Side-chain replacements in a minibinder directed at HPr kinase/phosphorylase

The site on HPr kinase/phosphorylase from Bacillota posed a problem of mixed chemistry: nonpolar side chains on helices and neighbouring strands lay among charged groups and loops, so a binder had to cover the former while accommodating the latter. All structures and binding changes described here came from computational assessment of predicted interfaces, and none was measured.

Target sequence: MPKSITIGEILNKEQYVQVTGNEDALKRPIYVAEINRPGFELAGFFKHSDFRRIIIFGDKESAFISEMSEARQREIFPFLVNDEVPCIIIAKGNECPPILMEIAKEREFPIFVTEVSTGRVSIELTSILDEALAPETLIHGVFLNIYGKGVIIKGDSGIGKSEIALELVKRGHLLVADDAVELYHLGQSIVGKAPEVLTNLLEIRGIGVIDVSKMFGISSILDKDKVDLIIQLDRWVPSREYTRVGVEENDSTEEILGVKIPKIVVPVSSGRSMSVIIEAAVMNMRLREYGVDSSKEFVERILKNIDKNKE

Starting binder, 65 residues in three helices: ETEEERKLNDEAAVAFMSLFFVGKDSPEARKLARELFEAMDKGDYEEVRRLKEEAEKMLEELRRR

Folding the sequences together gives this model.
Amino acid sequence: MPKSITIGEILNKEQYVQVTGNEDALKRPIYVAEINRPGFELAGFFKHSDFRRIIIFGDKESAFISEMSEARQREIFPFLVNDEVPCIIIAKGNECPPILMEIAKEREFPIFVTEVSTGRVSIELTSILDEALAPETLIHGVFLNIYGKGVIIKGDSGIGKSEIALELVKRGHLLVADDAVELYHLGQSIVGKAPEVLTNLLEIRGIGVIDVSKMFGISSILDKDKVDLIIQLDRWVPSREYTRVGVEENDSTEEILGVKIPKIVVPVSSGRSMSVIIEAAVMNMRLREYGVDSSKEFVERILKNIDKNKE
Amino acid sequence: ETEEERKLNDEAAVAFMSLFFVGKDSPEARKLARELFEAMDKGDYEEVRRLKEEAEKMLEELRRR
């Protein structure tokens, strides 16, 4: 089923006054994050019209309508007041045309009026709809903000992801999600957050479930973040013919919802804290973004940050 | 683990990851990174120190390019 959100869920009743339609009209679904200013439709041209969009009337539309004959309005408006159109919004304090109001009342079609400018209505509603209708997926892993970067840590069950996350939180990094990460394609980015029931929780073997915000403070959590990097943990087996040493695929990516995210492979051993290796990976990625190849200078900066965490 | 051992391990971890980013096109850097991590995993602190220092020299040479 396609994602949808209702008119009642998105329109702030303090800003948008419903002038036609019943309360059931607030349940009308919206499937697209696009807004229609219906210039061609008002002129009578309906080829390729997409009626799934919210219609906005501003100053230009109101002026055009004021020059239409009553007969012409009665000919055109029924095409705009149909079952596919979620609603019509009359913006910037313009009046709803009397004939449009008459037709909308007859059909129980929702029209809203607002003082908000046409441009602001368009921007705000598009932003809300983009978030609500964003394509989504779910992955198994841990998601943290490390040195300002959103980092997904992946690996087989039992490899120690949550324990690594706890150590990183202790070192001052921010938890976004443990166990499951909800991922959304928003604009040109992937945004991640925890499922609601797992918010702020970290599950540690031998201890149980802890609430990171209660144990380490609200400053240790982040409700959502942009995904900048995927770290794939790979178990190190000493003395085996394991030909990959950590991060052989520096330039590799993983595609999430059509967006390519940088990915590195980092080895894990049972006898070591991985927090410093992960921090170093993130810092090296940041250095590469800036085009700096002075590794000595940046190695010193990473070591300074490590010493700072010992305080 | 002692304070000195922990510092050595931290420095080795940084050197290990830096070899991967700076020396990605160098088979010698990849080999050194693998050897360094193996020493770190075994807890062989003398070998970690030796390989970390070798890594730091290689990183300096790669930086000049």

The binder's first helix lay across target V276, I277, A280, A281, I302 and L303, its second met the W236 and S269 loops, and its third approached D293 and K296. Each variant was made from the best design so far, the incumbent, and compared with it.

With E to M at position 1 and F to M at position 21 in place, the binder was predicted to bind far worse. Binder E1, at the chain's start, had no steady contact, whereas F21 in the first helix had rested against target I264, A281, N284, M285 and R288. The variant could not be placed reliably, leaving the responsible replacement unidentified.

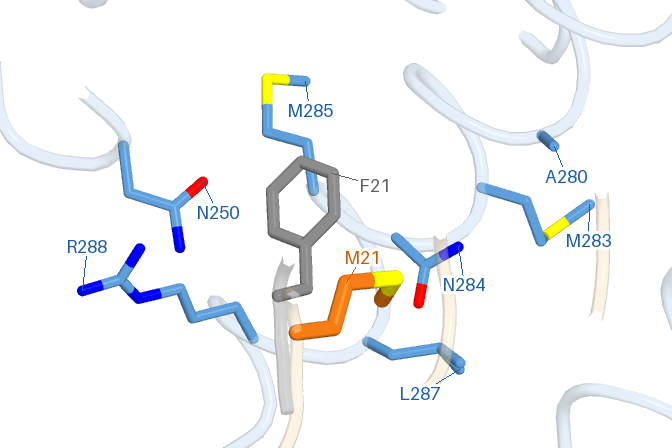
F to M at position 21, overlaid on the earlier pose near target N284, M285 and R288, with the old side chain gray, the new one orange and target residues blue. Only one of the repeated predictions is pictured each time, with dashes for its possible hydrogen bonds; the discussion ignores those that don't recur across predictions.

For E to R at position 38 with L to M at position 59, the computed outcome was negative for binding. Binder E38, in the second helix, had only grazed target W236, and L59, in the third, had grazed S295. No dependable pose emerged, and such marginal contacts did not explain the loss.

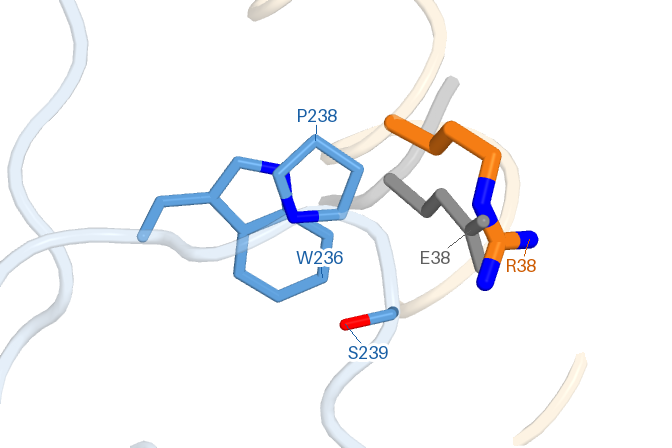
E to R at position 38, with target W236, P238 and S239.

The variant carrying R to W at position 6 and F to K at position 16 had a far lower predicted affinity. In the first helix, R6 had lain against target K310 despite their like charges, and F16 against V245 and P267. Placement became uncertain. Lysine may have been ill suited to that nonpolar patch, although the bulky tryptophan could also have contributed.

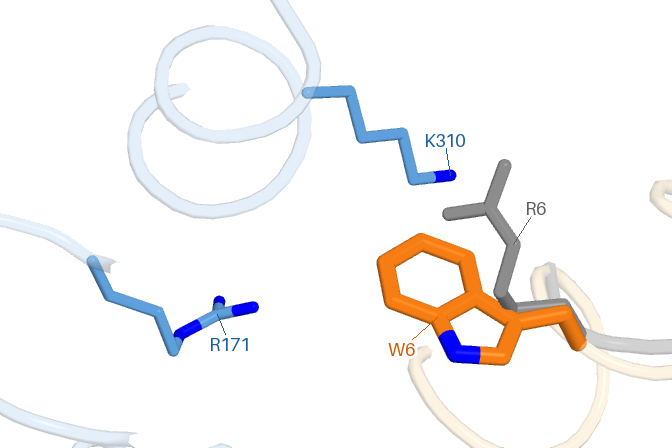
R to W at position 6, overlaid on the earlier pose near target R171 and K310.

Given E to D at position 38 and E to F at position 56, the binder was expected to bind better. The shorter D38 remained peripheral, brushing target W236 and P238. In the third helix, where E56 had lacked a steady partner, F56 settled against target V299. This added hydrophobic contact was a plausible source of the gain, though it was not tested alone. Both replacements entered the incumbent.

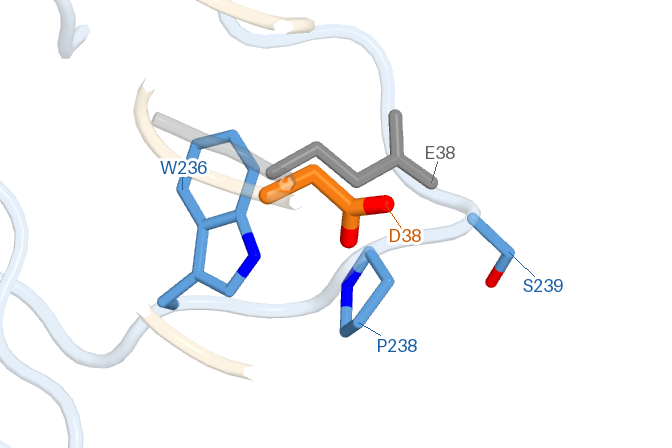
E to D at position 38, with target W236, P238 and S239.

Computed against the new incumbent, M to I at position 17 with F to M at position 21 was roughly flat for binding. In the first helix, I17 retained methionine's contacts with target I277, A280 and A281. M21 kept A281 and N284 and exchanged R288 for I264, while binder F20 lost target G246 and F37 lost I277. Nonpolar side chains seemingly substituted for one another without net benefit, and the incumbent stood.

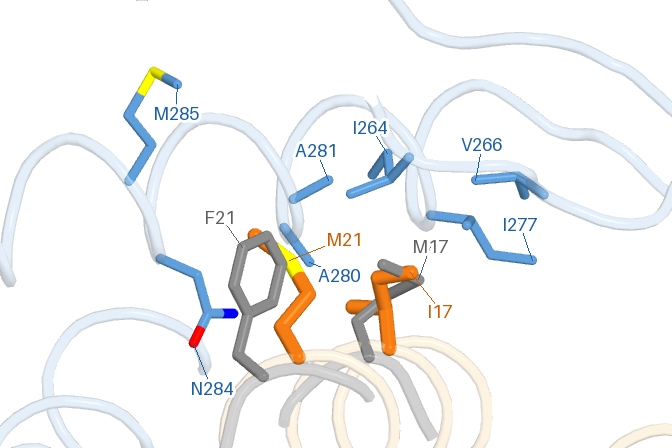
M to I at position 17 and F to M at position 21, with target I264, I277, A280, A281 and N284.

After F to R at position 21 and F to I at position 37, modelled affinity was far lower. F21 had met target A281, N284 and R288, and F37, in the second helix, had spanned W236, P267, V268 and I277. No convincing complex was obtained. Arginine would have brought positive charge near R288, and isoleucine would have covered less surface than the ring; either might have been costly.

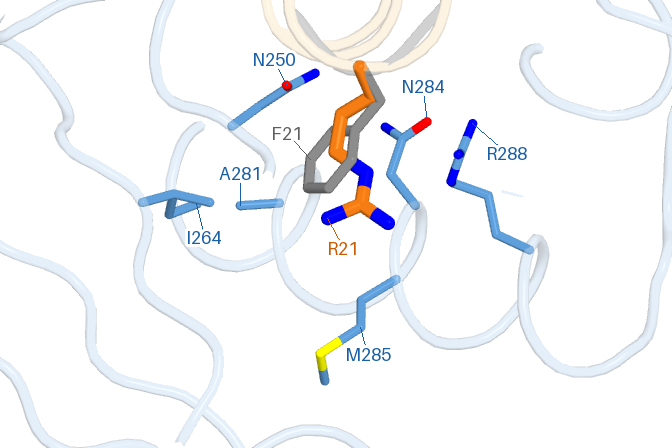
F to R at position 21, overlaid on the earlier pose near target A281, N284 and R288.

With F to E at position 37 and Y to V at position 45, the binder was predicted to bind far worse. Its position on the target was unresolved. A carboxylate was probably a poor substitute for F37 among nonpolar neighbours. Y45, in the third helix, had no stable target contact, but could have mattered to the binder's own fold.

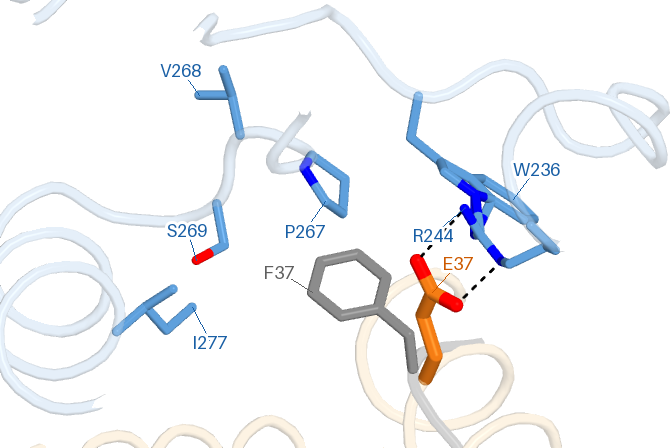
F to E at position 37, with target W236, P267, V268 and I277.

The computed outcome of V to Y at position 14 and M to Y at position 17 was strongly negative for binding. Binder V14 had fitted against target V299, I302 and L303, and M17 against I277, A280 and A281. The variant had no trustworthy pose, perhaps because large phenolic rings crowded the first helix where it lay close to the target.

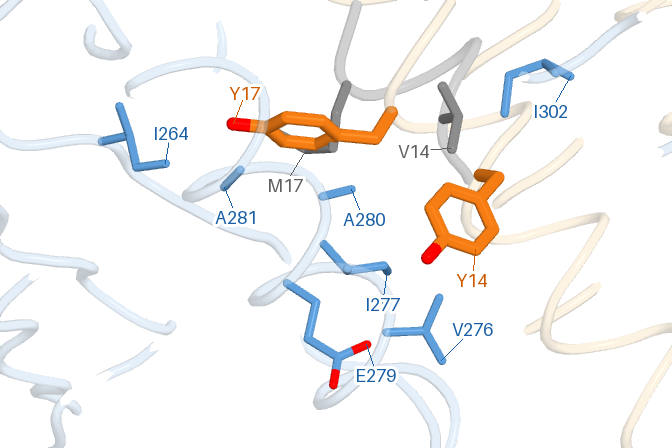
V to Y at position 14 and M to Y at position 17, with target I277, A280, A281 and I302.

For K to P at position 24 with F to H at position 37, predicted affinity fell far below the incumbent's. The binding arrangement was again uncertain. Proline removed the charge through which the binder's loop residue K24 had paired with target D251, and histidine put a smaller, more polar ring in place of F37. Position 37 had now changed in three unfavourable variants, though never alone.

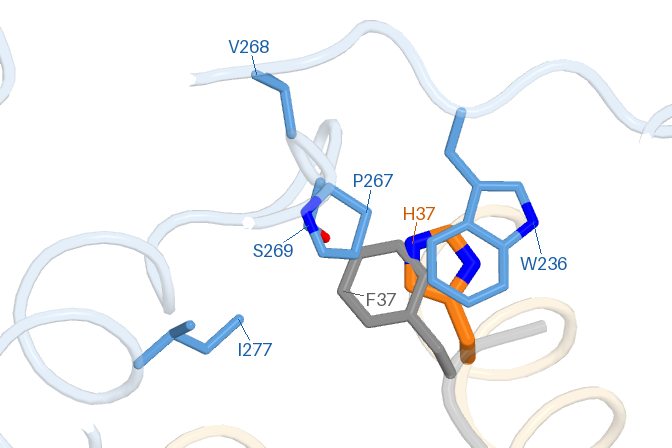
F to H at position 37, with target W236, P267, V268 and I277.

Bearing F to L at position 20 and F to M at position 21, the binder was expected to bind better. In the first helix, F20 had covered target G246 and V247, whereas L20 only skimmed N250 and V265. M21 gave up R288 but added I264 and M285. Binder M17 also reached target I264 and M40 reached R272, although F37 lost I277. Since M21 had brought no net gain in its earlier pairings, the smaller neighbour may have helped the helix settle. Both replacements were carried forward.

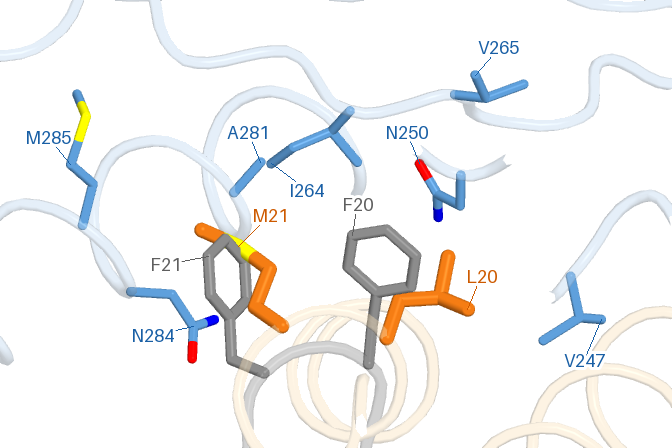
F to L at position 20 and F to M at position 21, with target V247, I264, V265 and M285.

R to Q at position 6 together with L to V at position 59 was computed to be negative for binding. In this incumbent R6 formed a salt bridge with target D307 and lay against K310; neutral Q6 held neither. L59 had made a backbone hydrogen bond to target S295, which V59 merely brushed. Binder F16 also lost target I277, and R63 came near the like-charged R288. Any of these changes could have contributed.

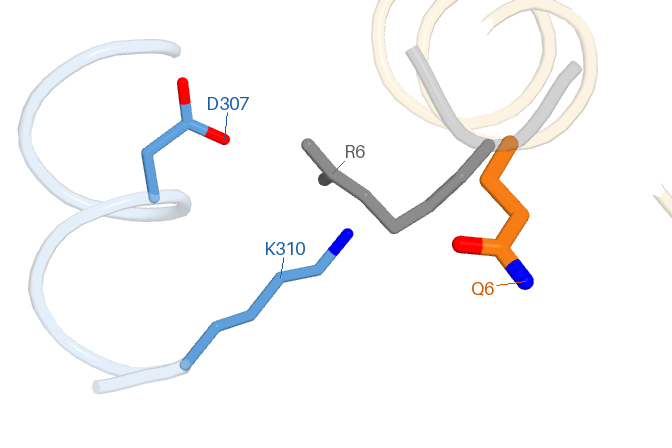
R to Q at position 6, with target D307 and K310.

The variant with M to I at position 17 and D to Q at position 41 had a higher predicted affinity. I17 kept target I277, A280 and A281 but relinquished I264 and V266. In the second helix, Q41 preserved aspartate's hydrogen bond to target S269 without its packing against W236 and S269. The contacts did not account for the gain, and this pair was retained in the incumbent.

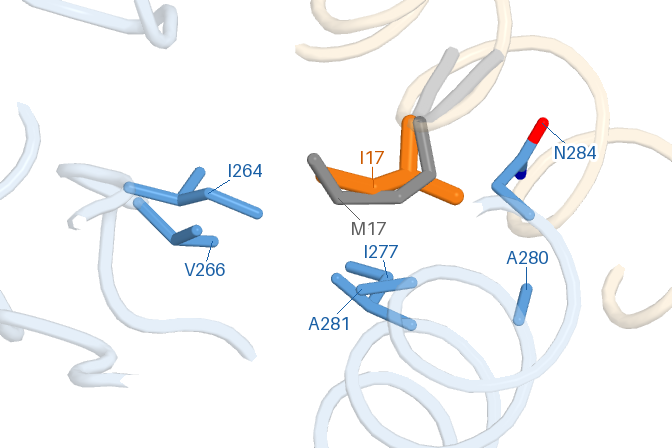
M to I at position 17, with target I264, V266, I277, A280 and A281.

With A to M at position 13 and R to Q at position 34, the binder was modelled to bind far worse. In the first helix, A13 had touched target V276, and M13 extended to S273 and I277 as well. In the second, Q34 kept arginine's contact with Y242, while binder D38 gained a hydrogen bond to the S239 backbone and Q41 met W236. Added contacts evidently did not ensure improvement; crowding at 13 or loss of charge at 34 may have outweighed them.

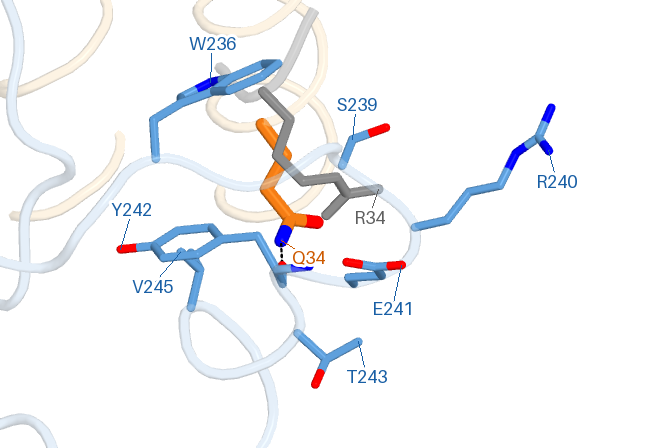
R to Q at position 34, with target W236, S239 and Y242.

For D to P at position 38 and E to R at position 60, the computed outcome was strongly negative. D38 had lightly touched target W236 and P238, and E60, in the third helix, had rested on S295. No reliable pose was found. Proline may have disturbed the second helix, and arginine may have been repelled by target K296, which E60 had paired with in the starting design.

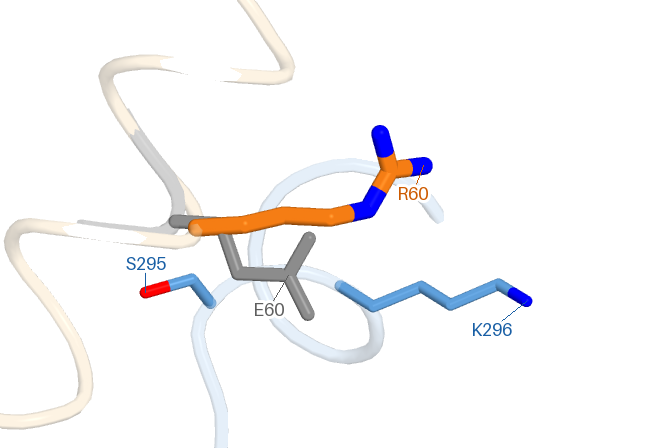
E to R at position 60, overlaid on the earlier pose near target S295 and K296.

On restoring the original residues, M to F at position 21 and Q to D at position 41, predicted affinity was lower. F21 kept target I264, A281 and N284, but packed against R288 where M21 had made a backbone hydrogen bond. D41 still bonded to S269 and regained W236. The similar contacts offered little explanation, although the result supported keeping M21 and Q41 together.

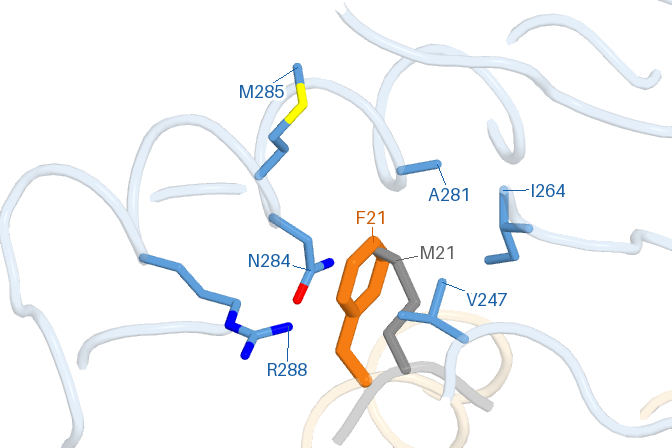
M to F at position 21, with target I264, A281, N284 and R288.

Given D to N at position 10 and D to K at position 38, the binder was expected to bind far worse. In the first helix, D10 had formed salt bridges with target R272 and K310, despite lying near acidic D307. N10 exchanged these for a hydrogen bond to D307, and K38 lay against W236. The lost ion pairs were a likely cause, though a basic residue at 38 had also accompanied an earlier decline.

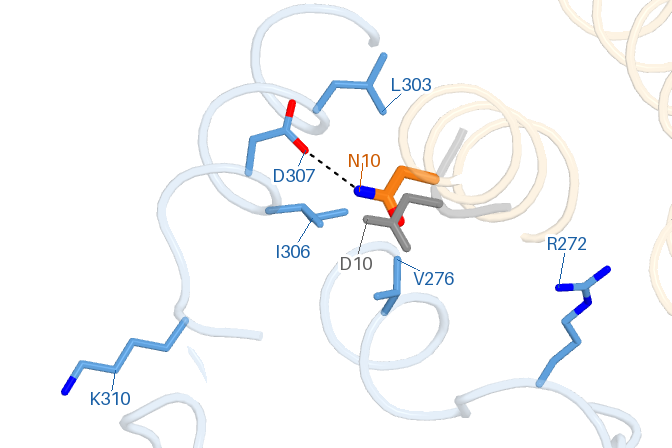
D to N at position 10, with target R272, D307 and K310.

Computed against the incumbent, F to I at position 16 with R to Q at position 34 was strongly negative for binding. F16 had covered target P267 and I277, and R34 had lain on Y242; the variant could not be positioned with confidence. Lost aromatic surface may have mattered, but Q34 had also appeared in another much poorer variant, so neither replacement could be singled out.

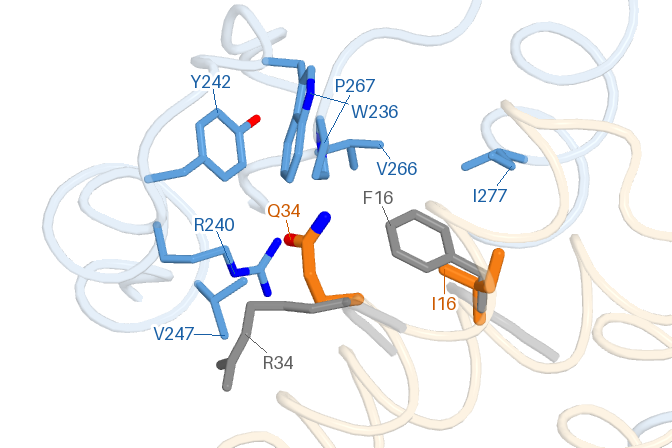
F to I at position 16 and R to Q at position 34, with target Y242, P267 and I277.

The best design overall combined I17, L20, M21, D38, Q41 and F56. It was predicted to bind far better than the starting binder, with a confidently modelled interface.

Final sequence: ETEEERKLNDEAAVAFISLLMVGKDSPEARKLARELFDAMQKGDYEEVRRLKEEAFKMLEELRRR

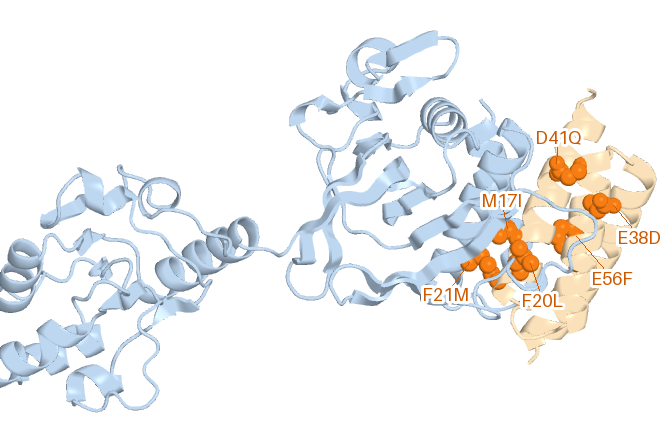
The final complex, with the target pale blue, the binder pale orange and side chains differing from the start as orange spheres.

The predictions, all drawn from paired replacements, favoured a nonpolar face on the binder's first helix: small A13 against target V276, V14 against I302 and L303, I17 against I277, A280 and A281, and flexible M21, beside L20, against I264, A281 and N284. They favoured phenylalanine at binder positions 16 and 37, around target P267, and at 56, against V299. At the margins, they favoured acidic D10 facing target R272 and K310, a hydrogen-bonding Q41 at S269, and retention of R6, R34 and E60. Designs fared worse with added bulk at 13, 14 and 17, charge at 16, 21 or 37, smaller side chains at 16 or 37, neutralisation of D10, basic residues at 38 or 60, or proline at 24 or 38.